Redesigning a three-helix minibinder against a TlpA-family protein from Mucilaginibacter

The target was a TlpA disulfide reductase family protein from Mucilaginibacter, and the sequence used may be one domain of it. The binder was a minibinder of 70 residues.

Target sequence: MKKLIYAALILVTAIGCIQAKNDKNDNGTESSNTAQAPIRNTEKLAPFKILTTDSTYFSYKDLKPGKPVMLIYFAPDCGHCHDLMKELKPQFKQLAKVQVVLVTWTKYESLKPFYKEFELAKQPNFKVGTEGYDMPVQKYYQIAQTPFTILYDKNGKLVKAFPKAPKADELLAEVKKV

Starting binder sequence: MSEFDRLFEEFRREYRDRSDLTIEDLGYEFLAFLKKKGAIDSSESVVYFWRFIEQSIRYLRRRRRRRFFQ

Predicted starting complex, target first:
Amino acid sequence: MKKLIYAALILVTAIGCIQAKNDKNDNGTESSNTAQAPIRNTEKLAPFKILTTDSTYFSYKDLKPGKPVMLIYFAPDCGHCHDLMKELKPQFKQLAKVQVVLVTWTKYESLKPFYKEFELAKQPNFKVGTEGYDMPVQKYYQIAQTPFTILYDKNGKLVKAFPKAPKADELLAEVKKV
Amino acid sequence: MSEFDRLFEEFRREYRDRSDLTIEDLGYEFLAFLKKKGAIDSSESVVYFWRFIEQSIRYLRRRRRRRFFQ
Repeated sequence: MKKLIYAALILVTAIGCIQAKNDKNDNGTESSNTAQAPIRNTEKLAPFKILTTDSTYFSYKDLKPGKPVMLIYFAPDCGHCHDLMKELKPQFKQLAKVQVVLVTWTKYESLKPFYKEFELAKQPNFKVGTEGYDMPVQKYYQIAQTPFTILYDKNGKLVKAFPKAPKADELLAEVKKV
Repeated sequence: MSEFDRLFEEFRREYRDRSDLTIEDLGYEFLAFLKKKGAIDSSESVVYFWRFIEQSIRYLRRRRRRRFFQ
């Protein structure tokens, strides 16, 4: 942060939105071990809110109770995300009982090629959208890689978290348990 | 100094005159910069983007406090 002086000064064009905070804790921690940060909070579904490809908001409050939920955190340009979706697409029927939520942080417009490539408009159980660059779901789980996949059963209990890209058959094996 | 800090400093020097870019746009430019150098692959973009945004926000808060107390 201290080494972004021009970026911070340049970005101050939105300074009217910055609220003052009395945080004097300036410990210059040189820790940059993001790869060592453990995933966390997996026992509960992140309280996500996304702007979907339909230009409407969808949040965890809109999920149907009593049905399993799969959250996939992705980036539209991520090769492993594409590989997973390519493997899953012929098996989408096996996901029909699961509410599948695809969350990214990238700009809304970047979703269109991904959404079209995998024909996600045809899948009524899929919701695809961006949470924006504040990345609250990323922060909630401490996601270090995409795709990040996490599955909850119909009672909201954790079935499995995949911090790194799973093979589709690994993921579908867990889906059978929900 | 971590490799992230070194690359971040190099990026900052290259983009010091880009007053036209938002913090979000600079985040995307930082990812492109890292990928061009072969420093990350596309699966890691999420964590490096988060780090860039968080460091940028912390800098803005510290500059406001520092200016406020001076």

Nothing described here was made or tested in a laboratory: the structures are computed models, and every effect on binding is a prediction.

Proteins of this family typically have a thioredoxin-like fold and a redox-active pair of cysteines, here Cys78 and Cys81 of the target. The modelled site lay beside that pair. It included the loop residues Asp77, Trp105, Thr106 and Lys107, the loop carrying Tyr133 and Met135, and the stretch from Ile143 to Thr146. Part of the target's N-terminal helix, around Leu4, was also close by. The surface was therefore mixed, with aromatic and greasy patches next to a few charges.

The starting binder met this surface mostly with its second and third helices. On helix 2, Ile23 and Glu24 touched the target's Tyr133, Glu24 also lay along Lys107, and Asp25 formed a salt bridge with Lys107. Tyr28 covered Thr106 and Lys107, and its side chain hydrogen-bonded to the backbone of Lys107. Lys35 paired with the target's Asp77. On helix 3, Val46 sat in a pocket formed by Tyr73, Trp105, Gln138, Ile143, Gln145 and Thr146, while Phe49 filled the space between Trp105, Tyr133 and Met135. Nearby, Val47 touched Ala144, Trp50 lay on Met135, Gln138 and Lys139, Ile53 met Tyr133, and Glu54 paired with Lys139. The side chain of Ser42 hydrogen-bonded to the backbone of Gly79, and Ser43 and the target's Thr146 were joined backbone to backbone. This starting binder was the first template, the design to which each candidate was compared.

The first candidate carried I23F, a substitution on helix 2 facing the target's Tyr133. It came out behind the template in the prediction. Ile23 had rested on Tyr133, but Phe23 held no steady contact, and the binder shifted in its modelled pose. The contact of Ile53 with Tyr133 and the salt bridge of Glu54 with Lys139 went too. The larger ring was probably a poor fit in the space that isoleucine had filled. The template stayed as it was.

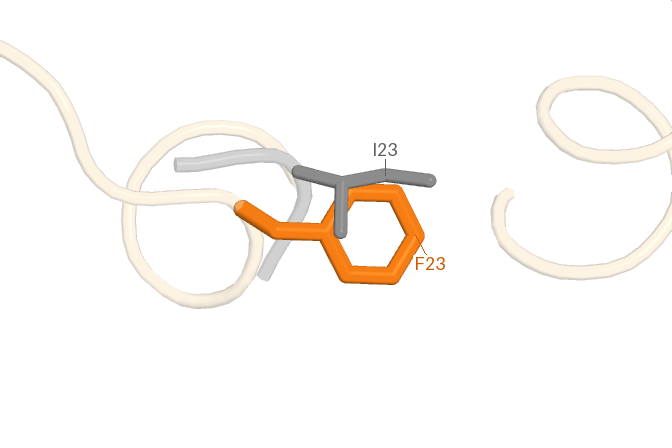
I23F, with the old side chain in gray and the new one in orange; no target residue, which would be blue, is close enough to be drawn. The close-ups each come from a single predicted structure, whose polar contacts are dashed; the text goes by what most predictions agree on, which may be fewer bonds.

The next candidate carried Y28M, also on helix 2. This substitution was expected to hurt binding, so tyrosine was kept. Tyr28 had lain over Thr106 and Lys107 and hydrogen-bonded to the backbone of Lys107. Met28 touched Trp105, Thr106 and Tyr133 instead, in a different pose. Methionine is greasy enough for such contacts, but it has no hydroxyl group, which likely explains the missing hydrogen bond.

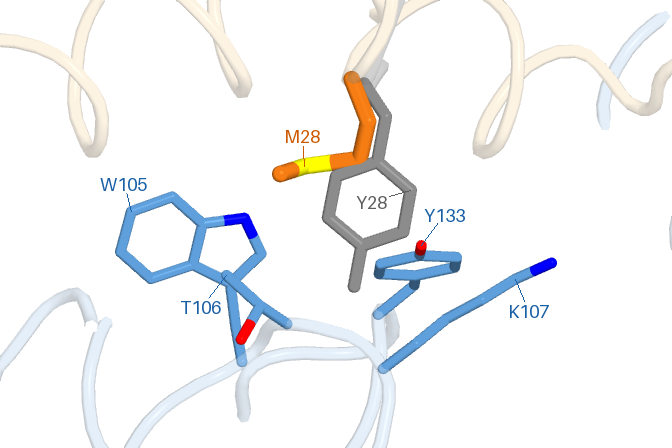
Y28M, shown with the target's Trp105, Thr106, Lys107 and Tyr133.

R62H changed a residue near the end of helix 3. The candidate was predicted to bind about as well as the template, which was left unchanged. Neither Arg62 nor His62 had a steady contact with the target, so the side chain had little to lose or gain there. The pose did differ, and the contacts do not say why.

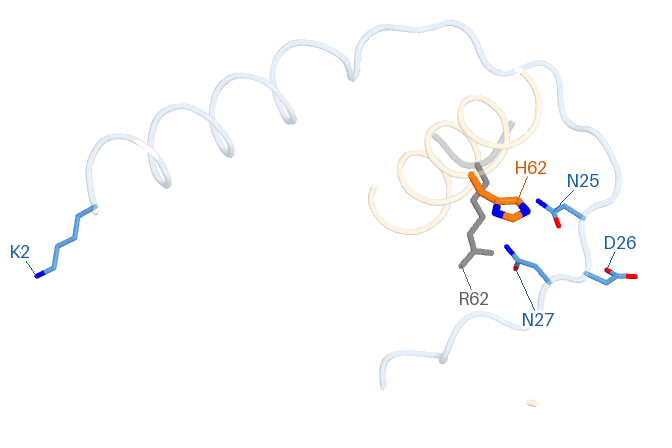
R62H, shown with the target's Lys2, Asn25, Asp26 and Asn27.

With E24S, the substitution returned to helix 2, next to the target's Lys107. The candidate fell behind in the prediction and was not carried forward. Glu24 had touched both Lys107 and Tyr133, whereas Ser24 reached only Tyr133, and the pose changed. Serine is shorter and uncharged, so the loss of a negative group beside a lysine is a reasonable explanation.

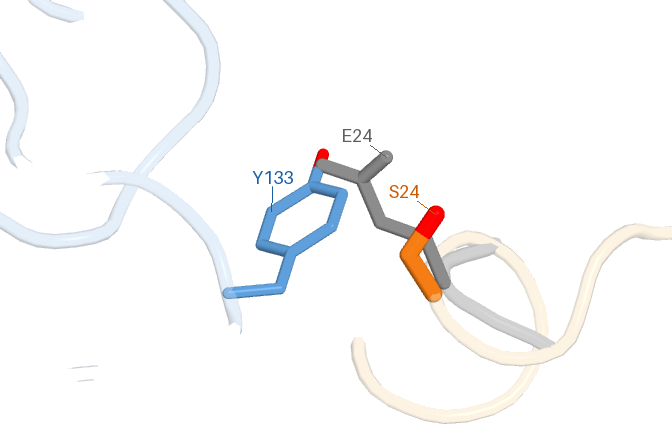
E24S, shown with the target's Tyr133.

E44Q + R51K altered two helix 3 residues at the margin of the interface. The pair was expected to make no real difference, and the template was retained. Residue 44 grazed the target's Ala144 both before and after. Arg51 had made only slight contact with Asn33 and Thr34, and Lys51 made none that lasted. The pose was different, yet the prediction did not move with it.

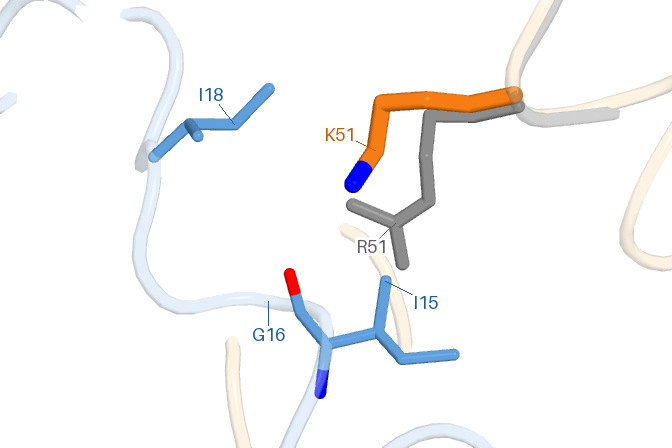
R51K, shown with the target's Ile15, Gly16 and Ile18.

E9D + Y59K placed one substitution on helix 1 and the other on helix 3. This candidate matched the template in the prediction, and neither substitution was adopted. None of the four side chains involved, old or new, held a steady contact with the target. The pose shifted, but nothing at these two positions accounts for that.

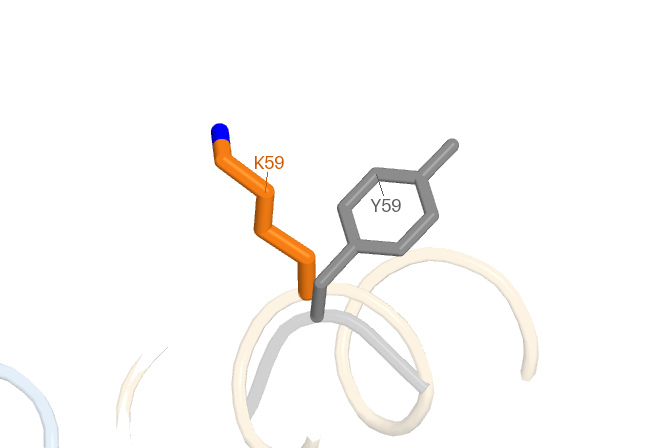
Y59K, with no target residue close enough to be drawn.

Y59F then tested position 59 by itself. Again the predicted binding was level with the template, which did not change. Tyr59 had no steady target contact and neither did Phe59, so removing the hydroxyl group cost nothing visible at the interface. Together with the previous candidate, this suggests that the position lies outside the working surface.

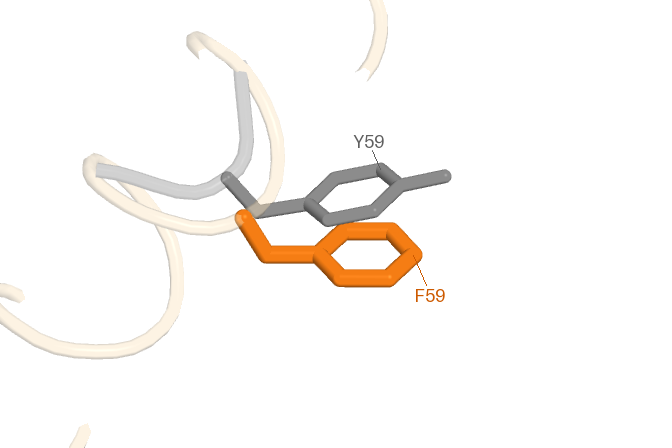
Y59F, with no target residue close enough to be drawn.

Y28L + F49V changed two aromatic residues that both faced the target. The candidate was expected to hurt binding badly, and the template kept both aromatics. The model could not place this binder with any confidence, so the new contacts cannot be read. What was at stake is clear: Tyr28 had held Thr106 and Lys107, and Phe49 had touched Trp105, Tyr133 and Met135. Both replacements were smaller and lacked a ring, but the pair does not show which one did more harm.

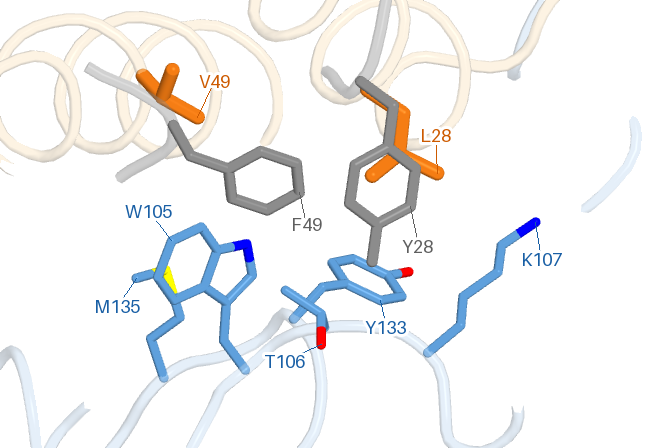
Y28L + F49V, shown with the target's Trp105, Thr106, Lys107, Tyr133 and Met135.

R65W put a large aromatic side chain in the arginine-rich tail of helix 3. The prediction showed no meaningful change, and Arg65 remained in the template. Neither residue made a steady contact, although the pose shifted. A big greasy side chain seems to bring little when no target surface lies within its reach.

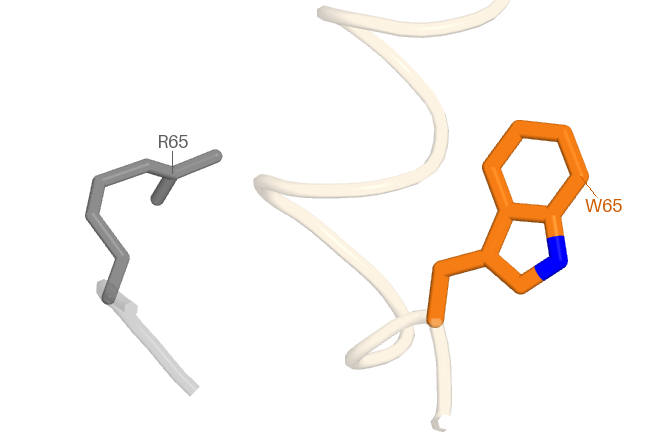
R65W, with no target residue close enough to be drawn.

F4L + D25K joined a substitution near the start of helix 1 to a reversal of charge on helix 2. It came out far behind in the prediction, so both original residues stayed. Residue 4 had no steady contact in either form. Asp25 had formed a salt bridge with the target's Lys107, while Lys25 made no steady contact, and the salt bridge between Glu54 and Lys139 was lost as well. Two positive charges repel, which makes D25K a likely contributor, though F4L was not tested alone.

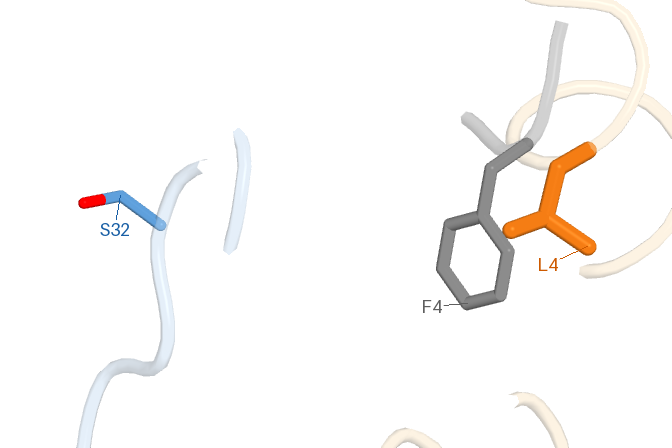
F4L, shown with the target's Ser32.

F49M examined position 49 without any companion. The candidate was predicted to bind far worse, and phenylalanine was kept. Phe49 had sat among Trp105, Tyr133 and Met135, but with Met49 the model gave no trustworthy pose. Methionine is greasy too, so the loss of the aromatic ring is the likelier cause. This result also shows that a change at position 49 alone can be very costly in the prediction.

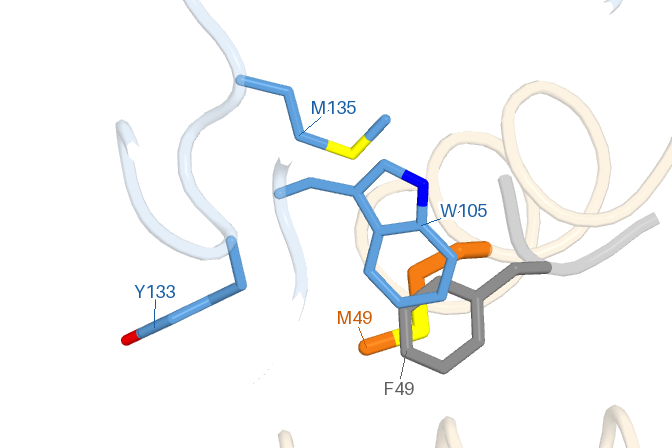
F49M, shown with the target's Trp105, Tyr133 and Met135.

R16K + S56A changed a loop residue and a helix 3 residue. Predicted binding was essentially the same, and the template stood. None of the side chains, old or new, touched the target steadily. Lysine also keeps the positive charge of arginine, so the first change was mild. The pose shifted without an evident cause.

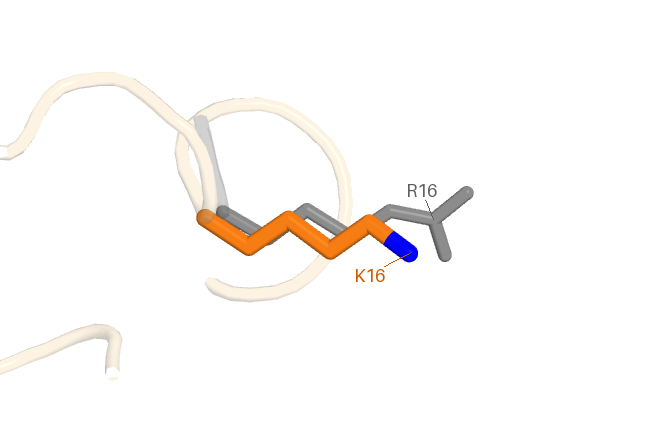
R16K, with no target residue close enough to be drawn.

F11I altered a helix 1 residue that had no steady contact with the target. Even so, the candidate was expected to hurt binding severely, and it was set aside. No reliable pose came out of the model. Lost target contacts cannot explain this. Phe11 may instead help to hold the binder's own helices together, but the contacts given here cannot confirm that.

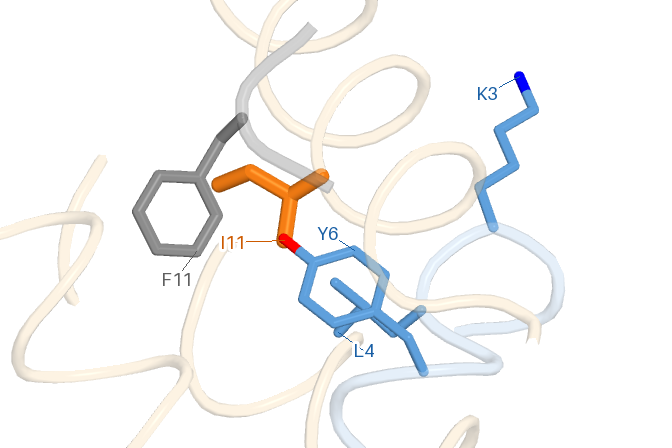
F11I, shown with the target's Lys3, Leu4 and Tyr6.

V47L + Q55R made two changes on helix 3. This candidate came out ahead in the prediction, and both substitutions were carried into a new template. Leu47 still touched the target's Ala144, as Val47 had, and Arg55 only grazed Gln19. With a shift in pose, Leu60 gained a contact with Leu4, while Glu54 lost its salt bridge with Lys139. Leucine is slightly larger than valine and may cover the greasy patch better, but the two substitutions were never separated.

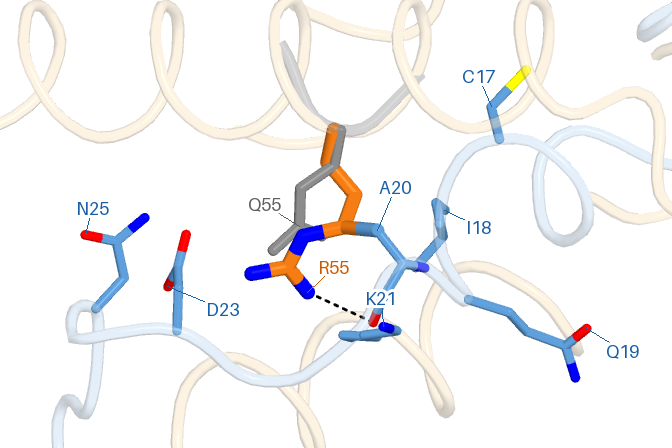
Q55R, shown with target residues that include Cys17, Ile18, Gln19, Ala20 and Lys21.

E9V + K35V was built on that new template and removed two charged side chains. It was predicted to bind far worse, so Glu9 and Lys35 stayed. Glu9 had barely met the target's Ile15, and Val9 did not meet it steadily. Lys35 had formed a salt bridge with Asp77. Valine carries no charge and cannot replace that pairing, which is the more likely source of the damage, although the two changes came together. The pose was also different.

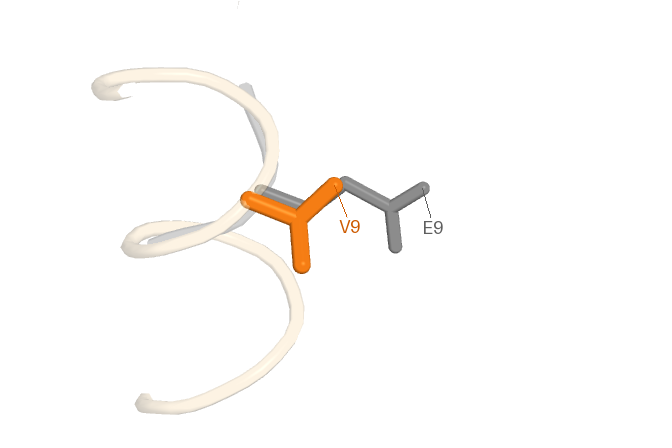
E9V, with no target residue close enough to be drawn.

W50S replaced a large aromatic residue on helix 3 with a small polar one. The substitution was expected to help, and it was added to the template. Trp50 had lain across Met135, Gln138 and Lys139. Ser50 kept the contact with Met135 and formed a hydrogen bond with Gln138, while the contact of Leu60 with Leu4 was lost as the pose shifted. A small polar side chain may simply suit the polar Gln138 better than a bulky ring did.

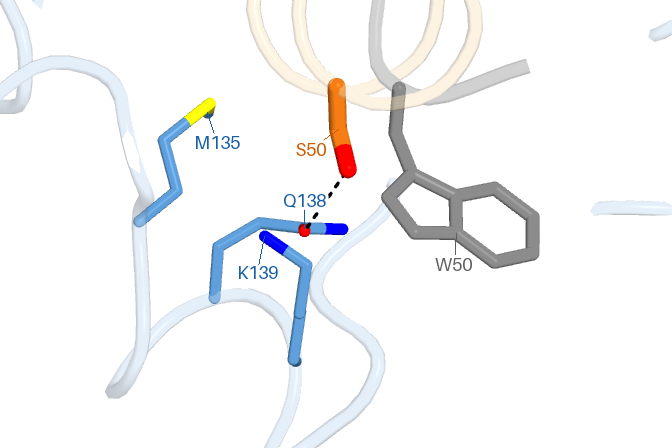
W50S, shown with the target's Met135, Gln138 and Lys139.

The best design overall was therefore the starting binder with V47L + Q55R + W50S. It was predicted to bind far better than the start, and its modelled interface was a confident one.

Best binder sequence: MSEFDRLFEEFRREYRDRSDLTIEDLGYEFLAFLKKKGAIDSSESVLYFSRFIERSIRYLRRRRRRRFFQ

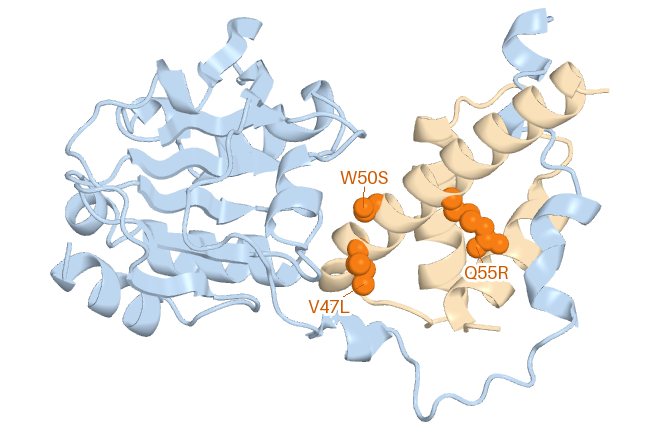
The whole complex, with the target in pale blue, the binder in pale orange, and the side chains that differ from the start as orange spheres.

For this target, the predictions favored a binder that set helices 2 and 3 against the loops around Trp105, Lys107 and Tyr133. Position 49 needed an aromatic side chain: methionine alone was far worse, and valine was part of a pair that failed just as badly. Position 28 favored tyrosine, which combines a ring with a hydrogen bond to the backbone of Lys107. Methionine was worse there, and leucine appeared only in the failed pair. Position 23 favored isoleucine over the larger phenylalanine.

Charge had to match the target. Acidic residues at 24 and 25 suited Lys107, and a lysine at 35 suited Asp77, although the evidence at 25 and 35 comes from paired substitutions. At position 50, serine beside Gln138 was preferred to tryptophan, so bulk was not always an advantage. Leucine at 47 beside Ala144 looked favorable, but its share cannot be separated from that of Arg55. Val46 and the serines at 42, 43 and 45 also held steady contacts in the best design, and they were never varied.

The substitutions to avoid were those that removed the ring at 49, lost the opposite charges facing Lys107 or Asp77, or replaced Phe11, which mattered in the prediction without touching the target. Changes at 16, 44, 51, 56, 59, 62 and 65 made little difference, so the predictions gave little reason to look for gains there.